Minibinder mutations against the nucleoside-triphosphatase THEP1

The target was the nucleoside-triphosphatase THEP1 from Methanothermobacter thermautotrophicus.

Target sequence: MKILITGRPGSGKSTMVGRLRDYLEGMGFSVGGIITPEVRVGGSRWGFEVVDIASGRRGLLASVETEGPRIGRYGVNVGVMDELAVPAIRRAMLEDDCIIIDEIGPMELKSREFRRTVDEVLSSDVLLIAAVHRKTLQSIKKREDIRVFVVDPEKRDRVYLRIIDLLGDYHGMR

Starting binder sequence: DEARVAAIAAEFLAEYEARRRAGVGNLRPLTILQEARARRLIRHLLEQGDTPEEIVAKLLEKFSRQ

All structures and changes in binding described here were computed predictions, and none was measured experimentally.

Trial 1. Q34H, in helix 2 of the starting binder, was predicted to weaken binding. The glutamine had only grazed target D97. With the more rigid histidine ring in its place, the binder could not be placed on the target with confidence. Losing so light a contact did not readily explain the result, and the starting design remained the parent.

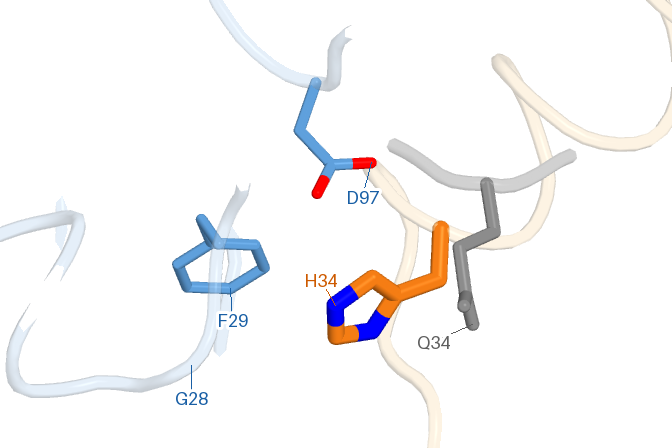
Q34H near target G28, F29 and D97, with the old side chain in gray, the new one in orange and target residues in blue. Here and below, any dashes link polar atoms that lie close in one sampled model; the text counts only contacts that most of the models share.

Trial 2. K62R, in helix 3, left predicted binding about the same. The lysine had formed a salt bridge with target E95. Arginine kept that bridge, lay against E95 and hydrogen-bonded to its backbone, but also came close to the positive charge of target R91. Elsewhere, binder R28 approached target R174. Repulsion between these like charges may have cancelled the gains, and the mutation was not kept.

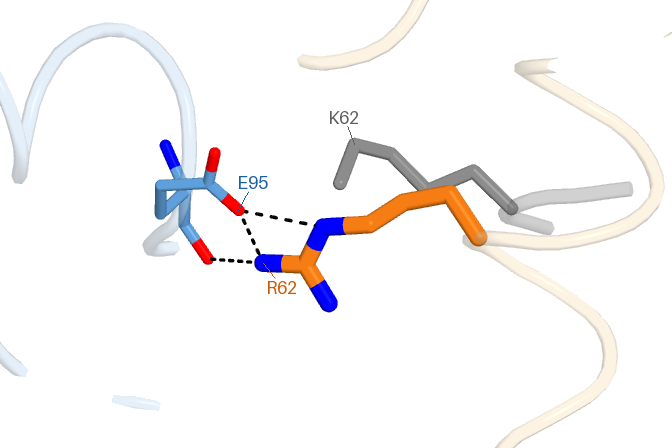
K62R beside target E95.

Trial 3. The triple mutant I32P/Q34H/L41Q was predicted to bind more tightly than the parent. All three positions lay in helix 2. I32 had rested against target Y170 and R174, whereas proline met target H171. H34 replaced the glancing contact with target D97 by lying against target F29 and hydrogen-bonding to the backbone of target G28. Q41 preserved the leucine's contact with target L94 and added a hydrogen bond to that residue's backbone.

The binder also shifted on the target, so that its R37 left target L94 and E95 and settled against D97. The new hydrogen bonds offered a plausible reason for the gain, although this trial alone could not divide the credit among the mutations. The triple mutant became the parent.

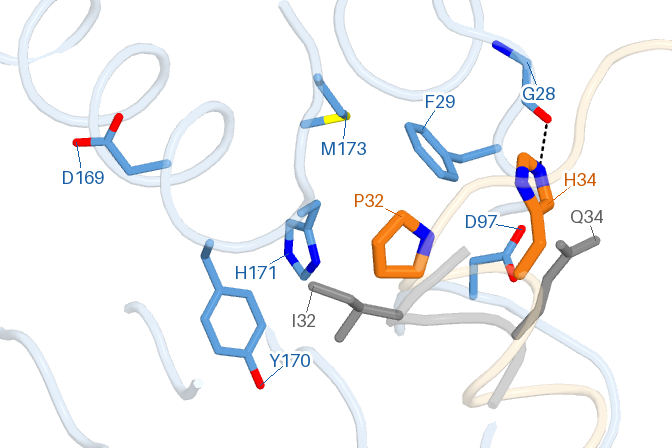
I32P/Q34H among target G28, F29, D97, Y170 and H171.

Trial 4. T31W/L33N/Q41S was far inferior by the score. In the parent, loop residue T31 touched target F29, L33 sat against target F29, D97 and H171, and Q41 hydrogen-bonded to the backbone of target L94. The mutant gave no reliable bound arrangement. A bulky tryptophan, a polar asparagine in place of leucine, or a serine too short to reach the backbone could each have been responsible. All three mutations were dropped.

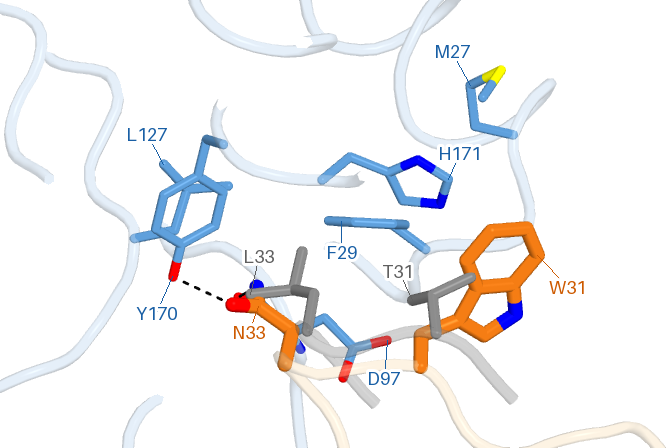
T31W/L33N with target M27, F29, D97, L127, Y170 and H171.

Trial 5. The reversion H34Q was predicted to weaken binding. Glutamine gave up the hydrogen bond to the target G28 backbone and the contact with target F29, and again only brushed target D97. Binder R37 moved back toward target L94 and E95, and binder P32 picked up target M173. Histidine was therefore useful in this parent, although it had been unfavorable in trial 1. Its ring probably needed the changes at position 32, position 41 or both to bring it against the target loop. H34 stayed.

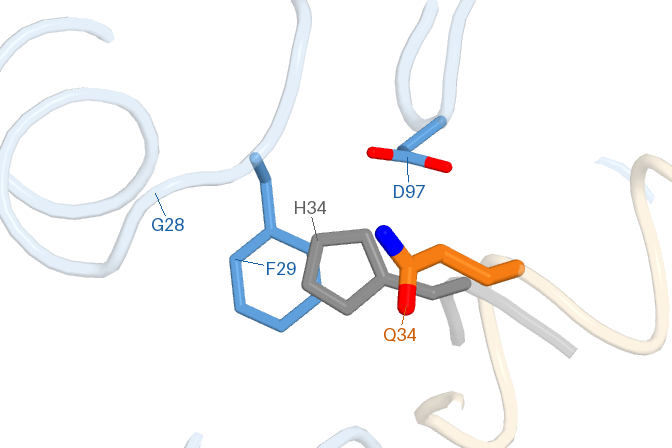
H34Q next to target G28, F29 and D97.

Trial 6. N26G made no appreciable difference to predicted binding. Neither asparagine nor glycine at this binder loop position had a lasting contact with the target. Elsewhere, binder R37 and Q41 gained contacts with target E95, while binder L33 lost its contact with target D97. The loop appeared to tolerate the more flexible glycine without benefiting from it, and the parent was retained.

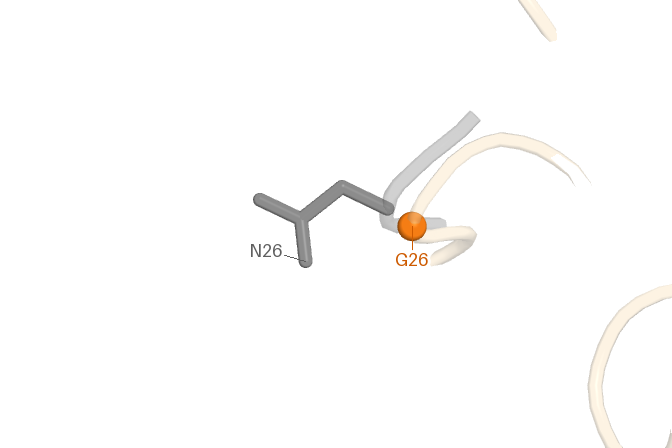
N26G, with no target residue near enough to be drawn.

Trial 7. With K62Y, the design was predicted to bind more weakly. Tyrosine removed the positive charge that had paired with target E95, and the binder's placement became uncertain. Since arginine had kept the salt bridge and been tolerated in trial 2, this helix 3 position seemed to need a long, basic side chain. K62 was kept.

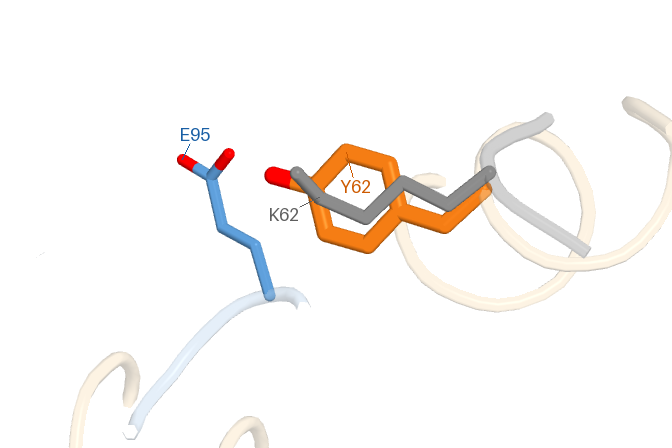
K62Y beside target E95.

Trial 8. R40V, in helix 2, was predicted to weaken binding greatly. The arginine had hydrogen-bonded to the backbone of target M93 and D96 and leaned on target V126. Valine is short, has no side-chain hydrogen bond donor and is less suited to a helix. No dependable complex emerged, which suggested that the arginine's reach to the target backbone helped anchor the binder. The mutation was discarded.

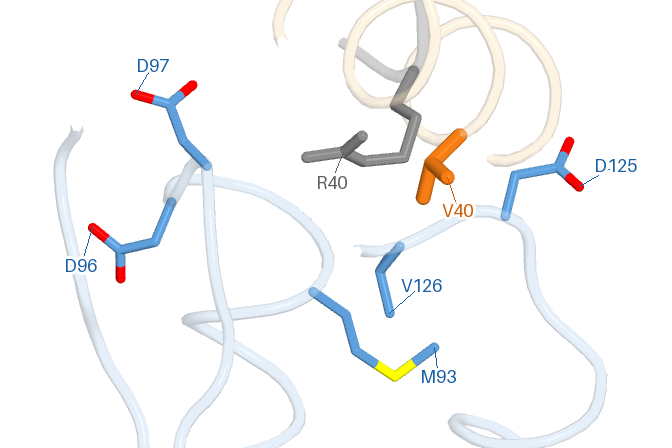
R40V with target M93, D96, D97, D125 and V126.

Trial 9. Q41L, which restored the starting residue, was inferior to the parent by the score. Glutamine had both touched target L94 and hydrogen-bonded to its backbone. Leucine could offer a nonpolar surface of similar size but no such bond, and the mutant had no well-defined position on the target. This reversion indicated that Q41 contributed to the combination adopted in trial 3, probably through its amide, and the glutamine stayed.

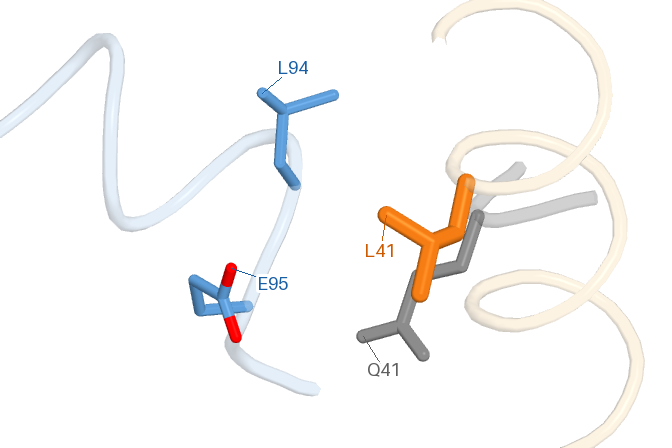
Q41L near target L94 and E95.

Trial 10. Q41Y was also predicted to weaken binding. The complex was too uncertain to show what replaced the glutamine's contacts with target L94. Tyrosine can donate a hydrogen bond, but its hydroxyl sits at the end of a large, rigid ring and may have been unable to meet the backbone as the flexible amide did. The parent was unchanged.

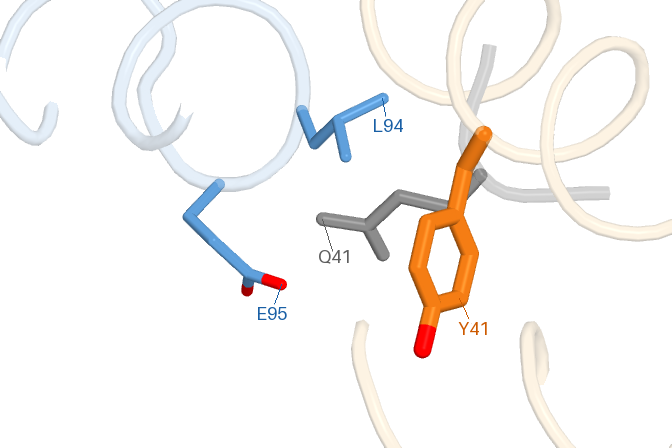
Q41Y near target L94 and E95.

Trial 11. T31Y, in the loop just before helix 2, was predicted to strengthen binding. Threonine and tyrosine both lay against target F29, so the gain came without a new partner. A likely explanation was that an aromatic ring covered the phenylalanine better than the small threonine could. T31Y was carried forward.

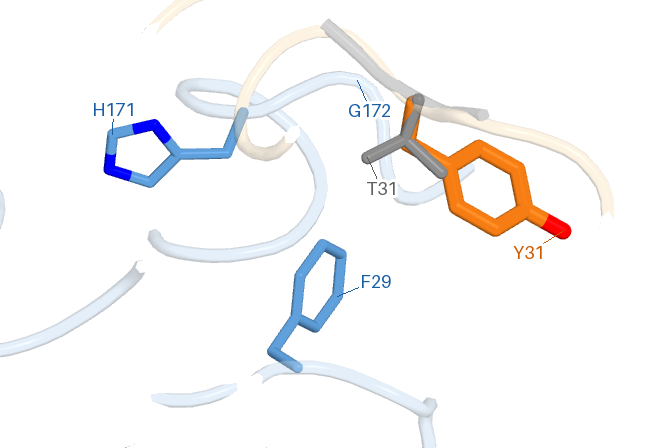
T31Y with target F29, H171 and G172.

Trial 12. L45Y, farther along helix 2, was superior by the score. Neither the leucine nor the tyrosine held a persistent contact with the target, so the contacts did not explain the improvement. An indirect effect on the helix that carried Q41 and H44 was possible but not shown. The design with both Y31 and Y45 became the parent.

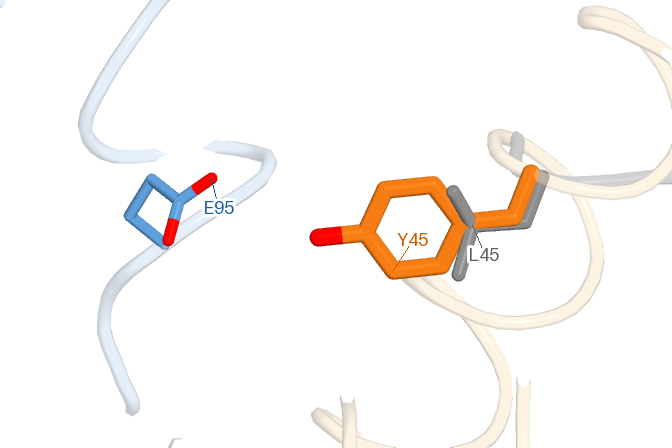
L45Y shown with target E95.

Trial 13. The Q41M mutant was predicted to bind more weakly than the new parent. Methionine still rested on target L94 but lost the hydrogen bond to its backbone. Binder L33 also lost contact with target L127. New contacts from binder R28 to target G26 and G28, and from binder R37 to the target E95 backbone, did not compensate. Methionine resembles glutamine in length and flexibility, so together with the leucine and tyrosine results this pointed to a well-placed amide as the useful feature. Q41 was retained.

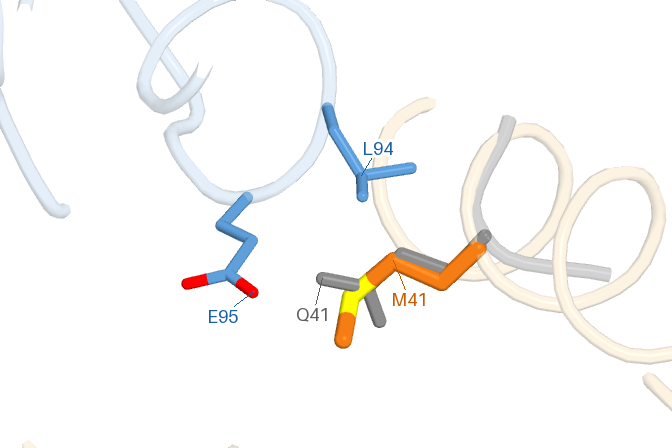
Q41M near target L94 and E95.

Trial 14. L33I/R37Y/R40Y was predicted to weaken binding sharply. In the parent, L33 nestled among target F29, D97, L127, Y170 and H171, R37 formed a salt bridge with target D97, and R40 bonded to the backbone of target M93 and D96. The mutant could not be positioned reliably. It had lost two positive charges facing an acidic stretch of the target, and its side chain at position 33 branched differently. Removing R40 had already been costly in trial 8, but the separate effects could not be resolved here. None of the mutations was kept.

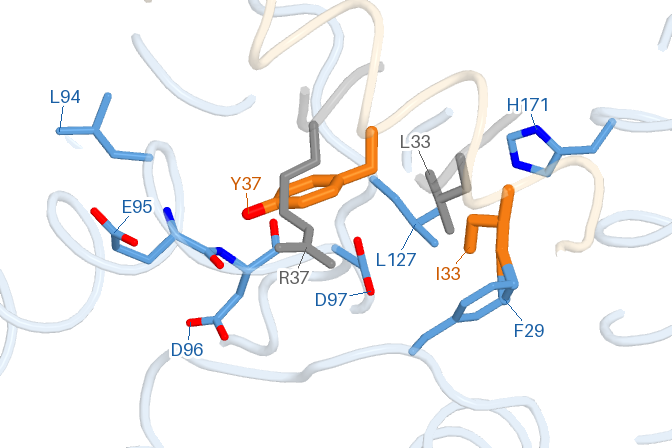
L33I/R37Y among target F29, L94, E95, D96, D97, L127 and H171.

Trial 15. L13I was about level with the parent by the score. This helix 1 position made no sustained contact with the target as either leucine or isoleucine. Binder R28 gained a hydrogen bond to the backbone of target G26, with no evident benefit. The result was consistent with a conservative exchange away from the interface, and L13 was left in place.

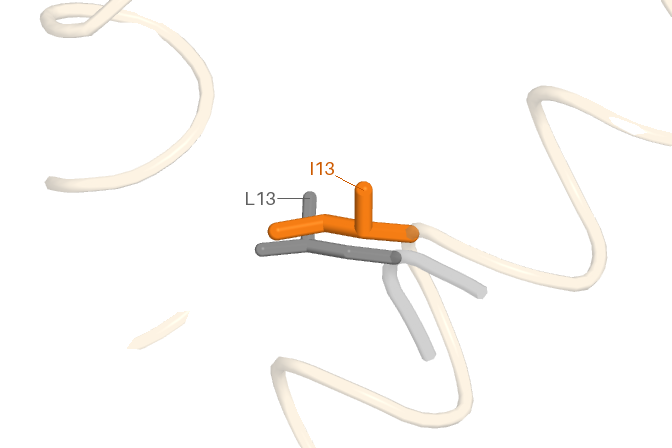
L13I, with no target residue close enough to be shown.

Trial 16. With R37S, in helix 2, the binder was predicted to bind much more weakly. Arginine had stretched along target D96 and D97 and formed a salt bridge with the latter. Serine still hydrogen-bonded to D97, but supplied neither the charge nor the long contact surface. Binder Q41 also lost its bond to the target L94 backbone. A new salt bridge from binder R40 to target D125 and a contact from binder R28 to target G28 did not offset these losses. A small polar group was apparently insufficient here, and R37 stayed.

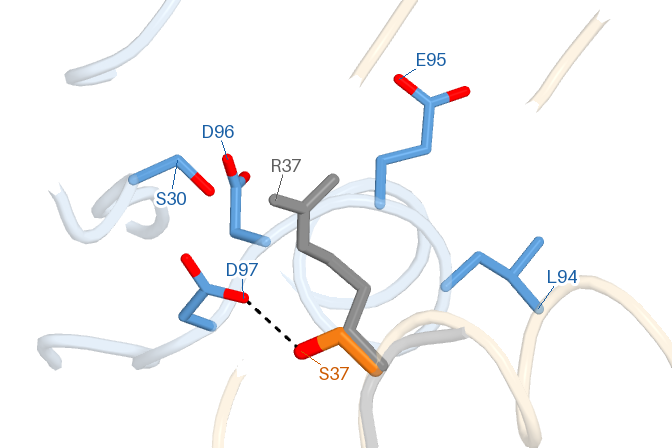
R37S with target S30, L94, E95, D96 and D97.

Trial 17. L33K was far inferior by the score. Leucine had occupied a largely nonpolar patch formed by target F29, L127 and Y170, with D97 and H171 alongside. With lysine there, no credible bound structure was obtained. Although target D97 was a potential charge partner, the cost of taking a charged amine out of water into this patch probably outweighed any pairing. The mutation was rejected.

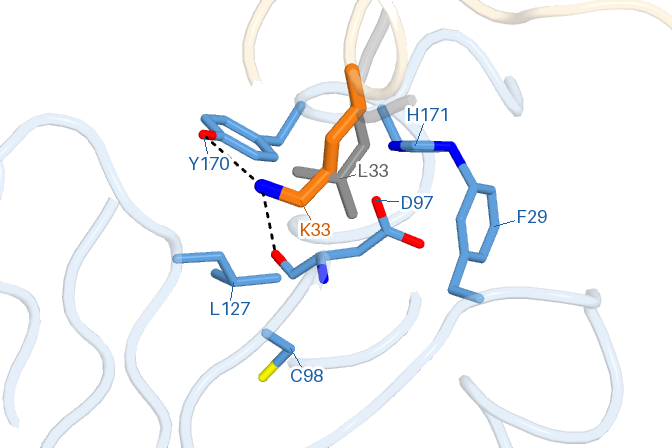
L33K among target F29, D97, C98, L127, Y170 and H171.

Trial 18. Y31T/P32R/H34Q was predicted to weaken binding substantially. In the current parent, Y31 touched target F29 and H171, and P32 touched target G172. Threonine kept F29 and exchanged H171 for target R174. R32 ran along target G172, M173 and R174, hydrogen-bonding to the backbone there, and binder L33 also engaged M173. Meanwhile, Q34 lost the histidine's hold on target G28 and F29 and only skimmed D97, while binder R37 moved from lying against D97 to touching target E95.

The added contacts with the target's C-terminal tail thus did not rescue the design. Two of the mutations undid residues favored in trials 5 and 11, so the effect of P32R itself remained unknown. The parent was kept.

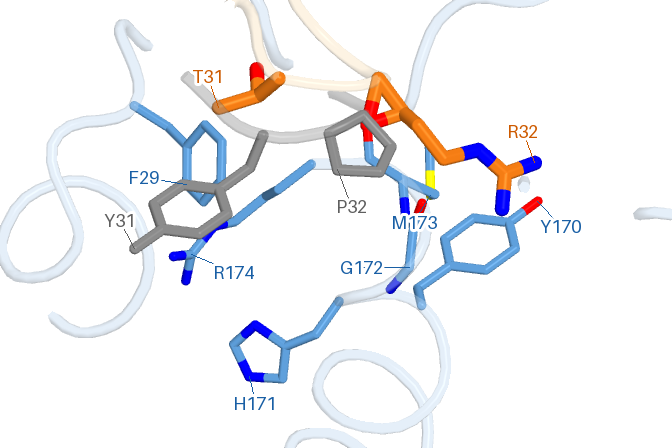
Y31T/P32R with target F29, Y170, H171, G172, M173 and R174.

Trial 19. Y31L left predicted binding essentially unchanged. Leucine maintained the contact with target F29 but not the one with H171. Binder R40 came against target D125, and binder R43 formed a salt bridge with it. A sizeable hydrophobic side chain, aromatic or not, therefore seemed sufficient beside F29, although the D125 contacts may have masked a small loss. Y31 was retained.

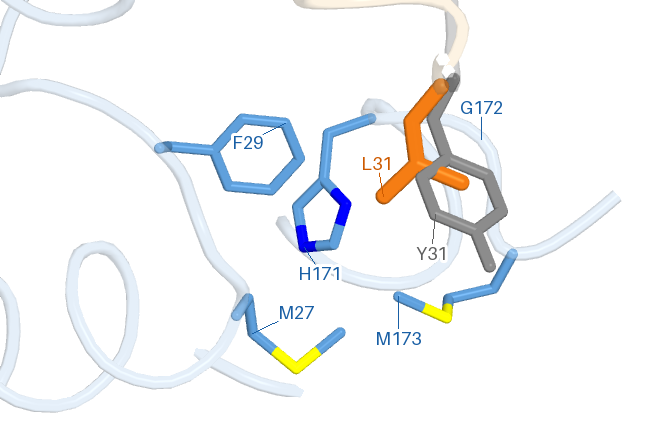
Y31L with target M27, F29, H171, G172 and M173.

The best design was the one from trial 12, carrying T31Y/I32P/Q34H/L41Q/L45Y. It was predicted to bind far more tightly than the starting design, and its interface was modelled with moderate confidence.

Final binder sequence: DEARVAAIAAEFLAEYEARRRAGVGNLRPLYPLHEARARRQIRHYLEQGDTPEEIVAKLLEKFSRQ

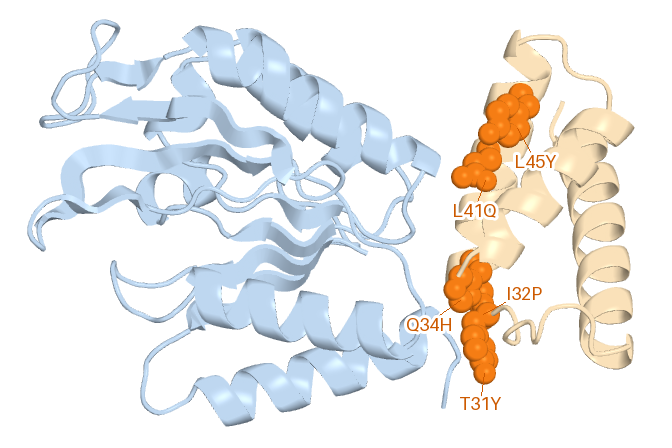
The whole final complex, with the target in pale blue, the binder in pale orange and the side chains that differ from the start as orange spheres.

The predictions favored a binder whose helix 2 combined hydrophobic contact around target F29 with long polar side chains reaching target M93 through D97. Binder L33, R37 and R40 appeared to carry the interface, since a single substitution at each caused a large predicted loss. Position 33 suited a nonpolar side chain against target F29, L127 and Y170. Arginine suited position 37, where it paired with target D97, and position 40, where it reached the backbone of target M93 and D96.

Around that core, the predictions favored glutamine at binder position 41 for its bond to the target L94 backbone, lysine or arginine at 62 opposite target E95, and tyrosine or leucine at 31 against target F29. Histidine at 34 was favored alongside P32 and Q41, but not in the starting design. Binder Y45 helped for reasons the contacts did not reveal. P32 was never tested alone, and binder H44, which lay against target L94, was never varied.

The predictions argued against lysine at binder position 33, short side chains at 37 or 40, loss of the positive charge at 62, and nonpolar or aromatic replacements for Q41. They also disfavored trading the hold on target G28 and F29 for extra contacts with the target's C-terminal tail.